# Refining a minibinder against a Burkholderiaceae acetyltransferase

The target is an acetyltransferase from Burkholderiaceae, and the sequence shown may be one domain of it.

Target sequence: MRGVRRLFWRKLLRLNDVHPTVLFGGYGDISRDFHAGEYVYVGPGCRINPGVRVGSYSLLGPNVQIVGNDHVFDLPGVPIIFSGRPAFRPTQIGKDVWIGAGATILCGTTIGDGAVIASGAVVTRDIEPFTVVGGVPARLIRRRFPILRDELIHRKMLEAPAVPGGYCAPMAARQEA

Starting minibinder, 74 residues: SPPFADLSPAEQRALTREKYALARFHVRRWKAEAAEGPGPIAEADRALLIDYMRGQARKIESQAFLNWFLRLLG

A model of the two together, with the target as the first chain:
Amino acid sequence: MRGVRRLFWRKLLRLNDVHPTVLFGGYGDISRDFHAGEYVYVGPGCRINPGVRVGSYSLLGPNVQIVGNDHVFDLPGVPIIFSGRPAFRPTQIGKDVWIGAGATILCGTTIGDGAVIASGAVVTRDIEPFTVVGGVPARLIRRRFPILRDELIHRKMLEAPAVPGGYCAPMAARQEA
Amino acid sequence: SPPFADLSPAEQRALTREKYALARFHVRRWKAEAAEGPGPIAEADRALLIDYMRGQARKIESQAFLNWFLRLLG
Repeated sequence: MRGVRRLFWRKLLRLNDVHPTVLFGGYGDISRDFHAGEYVYVGPGCRINPGVRVGSYSLLGPNVQIVGNDHVFDLPGVPIIFSGRPAFRPTQIGKDVWIGAGATILCGTTIGDGAVIASGAVVTRDIEPFTVVGGVPARLIRRRFPILRDELIHRKMLEAPAVPGGYCAPMAARQEA
Repeated sequence: SPPFADLSPAEQRALTREKYALARFHVRRWKAEAAEGPGPIAEADRALLIDYMRGQARKIESQAFLNWFLRLLG
């Protein structure tokens, strides 16, 4: 089932640079040059502009938008619509990044390995590895691993080749007894 | 990732600066932990940090970095 679903979404979305283990939760407006490594999940309703790369294990929640920085706006005497596009800058999302539902990521930013972006956050600047950020604009909340040993263990794991793991069980509707 | 020798000089300098910054950050965290926690736990974490930073030194092919890191760690 997972393998058939992976092939279906890759073909429907015409994505030729995503690893076969990538999972899609539904349809999205995703640029054909999108790159995703092993075991990436992309939730339904995402919008992903050109030039985005996502590292292994990363999880994009539903309705994540990777957009913006697509017009020059500082030419005196020239309206934005006629100013063209800025020089291309890739958007780099690291390994094991969790981007919460409804978050917006400005194109051209780098999100470091192991970062967590809270739901609804708006990321306008590069995000340091292994930090938890949130808000509009996003600001540091805390480190993901406050204990040094835990972060070093995790960093070493992310530097090894990706390996499969156990997926979460589907969330079940709760019923009161 | 490409080997360090295959990176441009600018990329090599950037990666090297990144490793030095990483080392300073982790040593500061370890020293704070060592000042507050049980000695045997701090010694185990020191050993893990050394092992991790040996791997980082290999990524930039730099014995000088490793030697500097070991002096910084104390």

The site centres on a target helix, where Leu148 and Leu152 lie among the charged side chains of Arg149, Glu151, Arg155, Lys156 and Glu159. Beside it are a loop running from Phe145 to Ile147 and a strand bearing Arg143. The binder meets this surface with its helices 1 and 2.

All structures and binding outcomes here are computed rather than measured. Each design is made from the running best, initially the starting minibinder, and compared with it.

## Design 1: D45N

Asp45, in binder helix 2, rests against target Arg149 and forms a salt bridge with it. What happens when it becomes asparagine?

Prediction: Predicted affinity is far lower. No reliable bound arrangement emerges, so the new contacts are unknown. Asparagine is about the size of aspartate but neutral, which suggests that the charge facing Arg149 matters. The binder keeps Asp45.

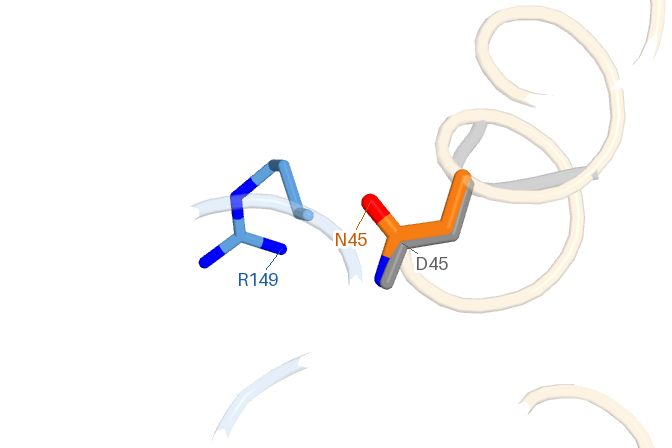
D45N overlaid on the earlier design's pose, with the old side chain gray, the new one orange and target Arg149 blue. Here and below, any dashes link polar atoms that lie close in one sampled model; the text goes by what most predictions agree on, which may be fewer bonds.

## Design 2: D45E and K59R

Binder Asp45 pairs with target Arg149, while Lys59, further along helix 2, pairs with target Glu159. What is the effect of lengthening both side chains while keeping their charges?

Prediction: The pair is predicted to impair binding severely, and the binder cannot be placed with confidence. Salt bridges depend on geometry as well as charge, so extra length may spoil the fit, though neither mutation can be blamed individually. Both are dropped.

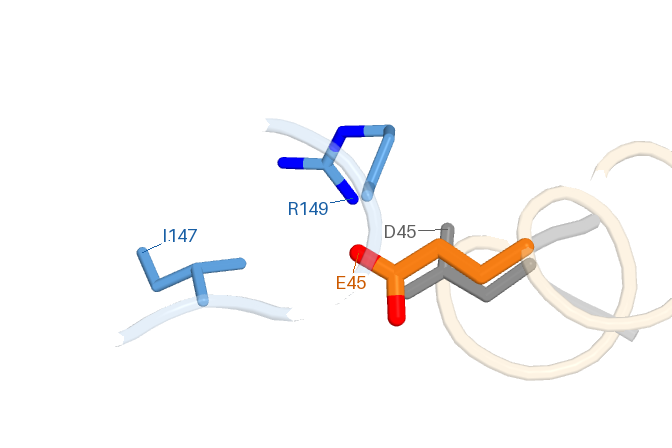
D45E overlaid on the earlier design's pose, with target Ile147 and Arg149.

## Design 3: E33A and L49F

Glu33 in binder helix 1 only grazes target Ile147, and Leu49 in helix 2 sits against target Leu152. How does the binder fare with the first trimmed to alanine and the second enlarged to phenylalanine?

Prediction: It comes out far behind in the prediction, with no dependable picture of the complex. The ring may crowd Leu152, or the glutamate may matter more than its light contact suggests. Neither mutation is kept.

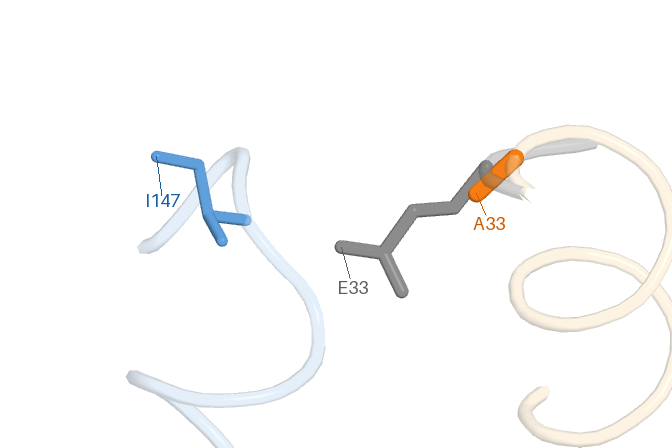
E33A overlaid on the earlier design's pose, with target Ile147.

## Design 4: H26F

His26, in binder helix 1, lies against target Leu148, Leu152 and Arg155. What does phenylalanine do in its place?

Prediction: Predicted affinity is far higher. Phe26 keeps those neighbours and also reaches target Glu151, although binder Tyr52 loses its hydrogen bond to target Glu159. A larger, nonpolar ring probably suits the leucines and the hydrocarbon stems of the charged residues better than histidine does. This design becomes the running best.

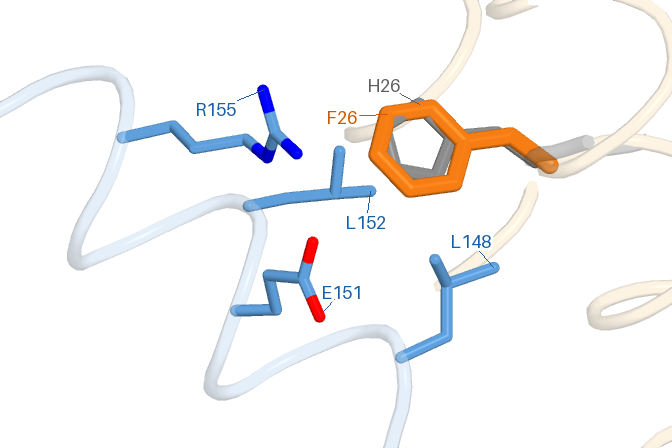
H26F with target Leu148, Glu151, Leu152 and Arg155.

## Design 5: W30Y and I41T

Trp30 in binder helix 1 leans on target Leu148, while Ile41, in a binder loop, has no consistent target contact. What follows from changing them to tyrosine and threonine?

Prediction: Predicted binding is improved. Tyr30 only brushes Leu148, and binder Glu33 loses its packing against that leucine, but Thr41 forms a hydrogen bond to target Arg149. The new bond may outweigh the lost packing, though the two mutations' effects cannot be separated. Both enter the running best.

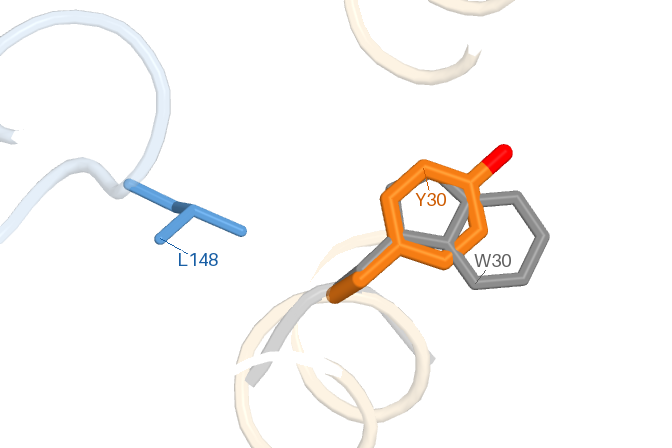
W30Y with target Leu148.

## Design 6: A57Y

Ala57, in binder helix 2, makes no lasting contact with the target. Does a tyrosine here change anything?

Prediction: The predicted effect is negative. Tyr57 finds no steady partner on the target either, so the contacts do not explain the result. Ala57 stays.

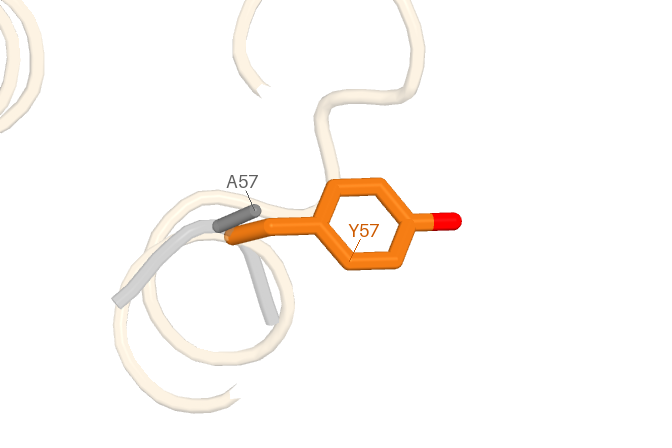
A57Y, with no target residue near enough to be drawn.

## Design 7: L49Y

Binder Leu49 meets target Leu152 in a contact between two aliphatic side chains. How does tyrosine compare?

Prediction: Predicted binding is reduced. Tyr49 lies against target Leu148 instead. Among other shifts, binder Phe26 loses contact with target Leu148 and Glu151, binder Phe25 leaves target Arg143, and binder Arg29 approaches the like charge of target Arg155. The bulky ring appears to unsettle its neighbours, and Leu49 is retained.

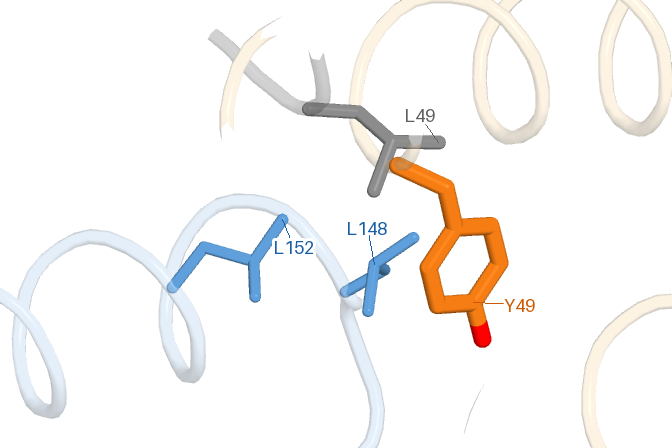
L49Y with target Leu148 and Leu152.

## Design 8: L22Y

Leu22, in binder helix 1, makes only glancing contact with target Arg155. What comes of a tyrosine at this position?

Prediction: Predicted binding is essentially unchanged. Tyr22 forms a hydrogen bond to target Glu128 and rests on target Pro129, while binder Phe26 loses touch with target Glu151. The gains and the loss may cancel. The running best keeps Leu22.

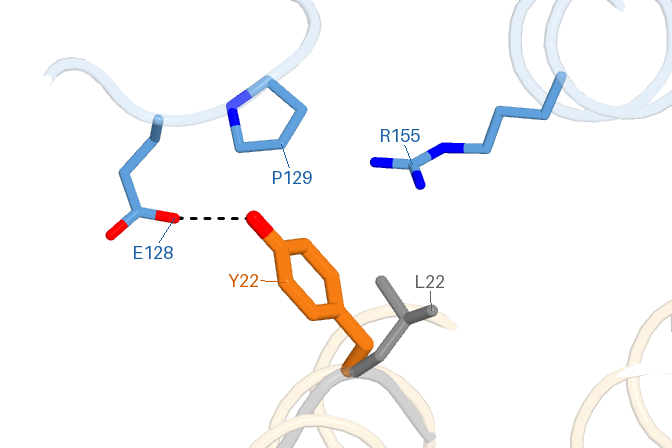
L22Y with target Glu128, Pro129 and Arg155.

## Design 9: F25D

Phe25, in binder helix 1, lies against Arg143 on the target strand. What happens when the ring gives way to aspartate?

Prediction: The mutation is predicted to improve binding. Asp25 forms a salt bridge with Arg143, and binder Arg29 now packs against that arginine too, while binder Leu48 loses contact with target Arg149. Besides making an ion pair, the new negative charge may ease repulsion between Arg29 and Arg143. F25D joins the running best.

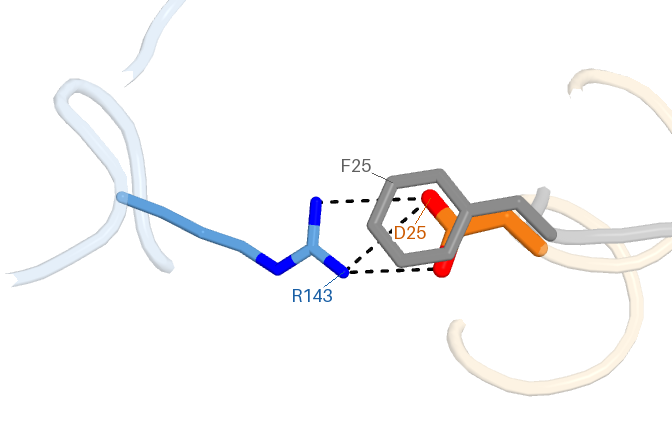
F25D with target Arg143.

## Design 10: F26L and T41Q

Binder Phe26 spans target Leu148, Glu151, Leu152 and Arg155, and binder Thr41 now only skims target Arg149. How do leucine and glutamine perform in their places?

Prediction: This design comes out behind in the prediction. Gln41 forms a hydrogen bond to Arg149, but Leu26 reaches only Leu152. Binder Glu33 gains packing against Leu148, while binder Asp25 loses its salt bridge and binder Arg29 its hydrogen bond to the backbone of target Phe145. Helix 1 may be less well seated, though this pair alone cannot show which mutation is responsible. Neither is carried forward.

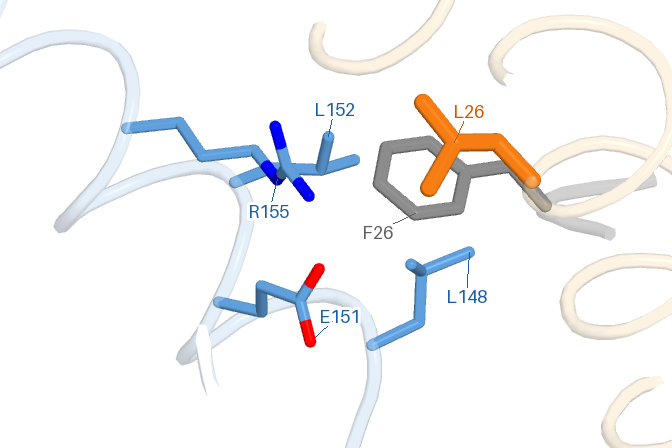
F26L in the double mutant, with target Leu148, Glu151, Leu152 and Arg155.

## Design 11: F26L

What if binder Phe26, with its contacts to target Leu148, Glu151, Leu152 and Arg155, becomes leucine while binder Thr41 is left alone?

Prediction: Predicted affinity is again lower. Leu26 touches only Leu152, and the same changes recur at binder Asp25, Arg29 and Glu33, so F26L is enough to produce them. The broad ring probably both covers the target helix and holds nearby polar contacts in position. Phe26 remains.

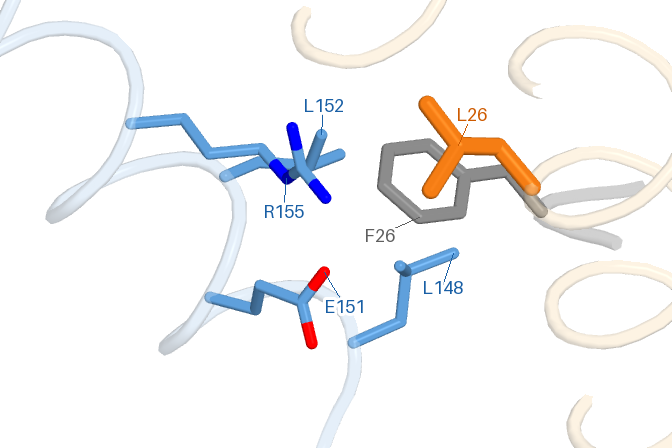
F26L alone, with target Leu148, Glu151, Leu152 and Arg155.

## Design 12: T41S

Thr41, in the binder loop, is in marginal contact with target Arg149. What does serine, which keeps the hydroxyl but lacks the methyl group, do here?

Prediction: The predicted effect is about neutral. Ser41 forms a hydrogen bond to Arg149, but such a bond from a loop may add little, since water competes for both partners. Thr41 stays in the running best.

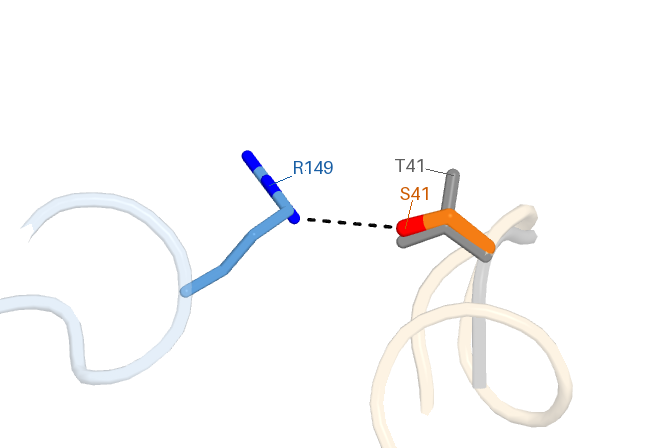
T41S with target Arg149.

## Design 13: L48R

Leu48, in binder helix 2, touches target Leu152. How does the interface respond to arginine?

Prediction: The design comes out roughly level in the prediction. Arg48 keeps the contact with Leu152 and extends to target Ile153, and binder Tyr52 regains its hydrogen bond to target Glu159. Arginine's hydrocarbon stem can probably stand in for leucine here. The mutation is not adopted.

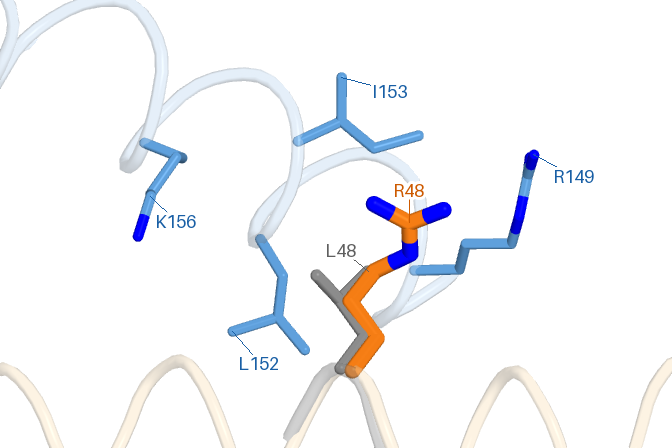
L48R with target Arg149, Leu152, Ile153 and Lys156.

## Design 14: L49I

Binder Leu49 rests on target Leu152. What is the result of switching to isoleucine, which is the same size but branches nearer the backbone?

Prediction: The switch is predicted to impair binding. Ile49 touches both target Leu148 and Leu152, and binder Tyr52 bonds to target Glu159, but binder Phe26 loses contact with target Glu151. As with tyrosine at this position, a different shape may disturb the packing around Phe26, even though contacts are added. Leu49 is kept.

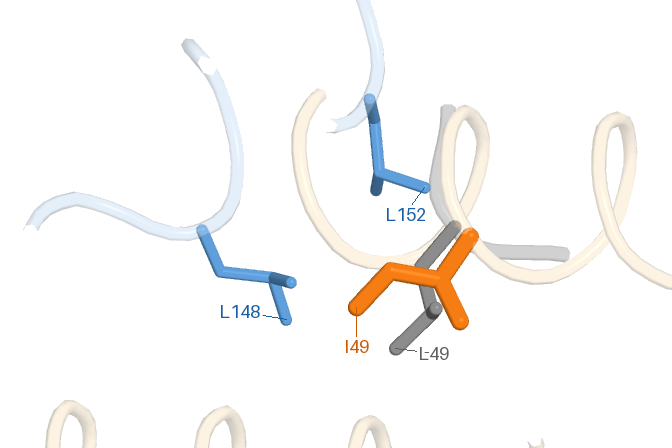
L49I with target Leu148 and Leu152.

## Design 15: D45Y

Binder Asp45 offers target Arg149 both packing and a salt bridge. How does a large, neutral tyrosine fare in that spot?

Prediction: Predicted binding is greatly reduced. Tyr45 lies against target Leu148 and Arg149 and forms a hydrogen bond to the Arg149 backbone, but the salt bridge is gone. These contacts apparently cannot replace the charge pairing, in line with D45N. The running best is unchanged.

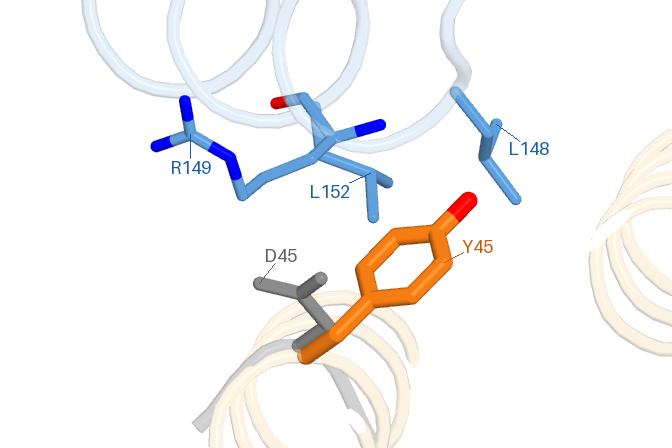
D45Y with target Leu148, Arg149 and Leu152.

## Design 16: F26I and D45I

Binder Phe26 covers target Leu148, Glu151, Leu152 and Arg155, and binder Asp45 pairs with target Arg149. What happens with isoleucine at both positions?

Prediction: The predicted effect is strongly negative. Ile26 reaches only the leucines, and Ile45 touches Arg149 without a salt bridge. Earlier single mutations suggest that losing the ring and losing the charge could each contribute, but their shares are unknown. Both mutations are discarded.

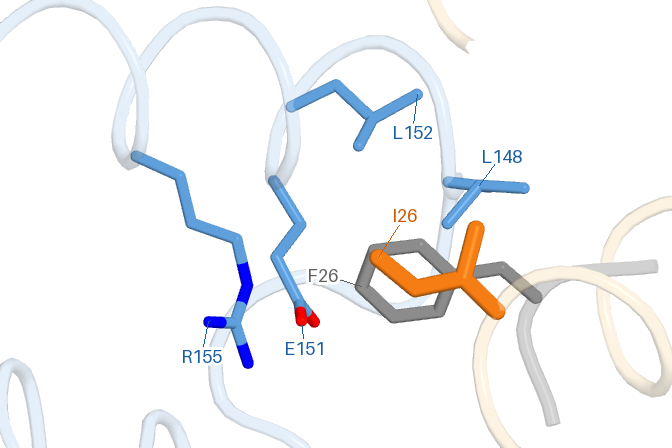
F26I with target Leu148, Glu151, Leu152 and Arg155.

## The overall best design

Design 9 is the overall best. It carries F25D, H26F, W30Y and I41T, and its predicted affinity is far higher than that of the starting minibinder, with a confidently modelled interface.

Final sequence: SPPFADLSPAEQRALTREKYALARDFVRRYKAEAAEGPGPTAEADRALLIDYMRGQARKIESQAFLNWFLRLLG

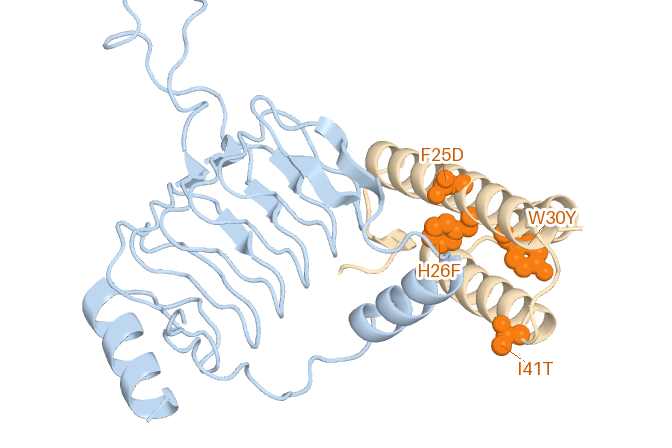
The whole final complex, with the target pale blue, the binder pale orange and the side chains that differ from the start as orange spheres.

## What this target wants from a binder

The predictions favor well-fitted nonpolar side chains over target Leu148 and Leu152, flanked by acids that face the target's arginines. On the binder, that means phenylalanine at position 26, leucine at 49, aspartate at 45 opposite target Arg149, and aspartate at 25 opposite target Arg143.

The final model also has salt bridges from binder Arg29, Asp51 and Lys59 to target Glu151, Lys156 and Glu159, respectively, and binder Tyr52 lies across the target helix. None of these binder residues is mutated alone, so their individual worth is unknown. Binder Tyr30 and Thr41 are favored as a pair, while L22Y, T41S and L48R are tolerated without predicted gain.

The predictions argue against removing the charge at binder position 45, trading the ring at 26 for an aliphatic side chain, reshaping Leu49 or placing tyrosine at 57. Even the charge-preserving pair of D45E and K59R is strongly disfavored. At this site, they favor matching shape and charge over simply adding contacts.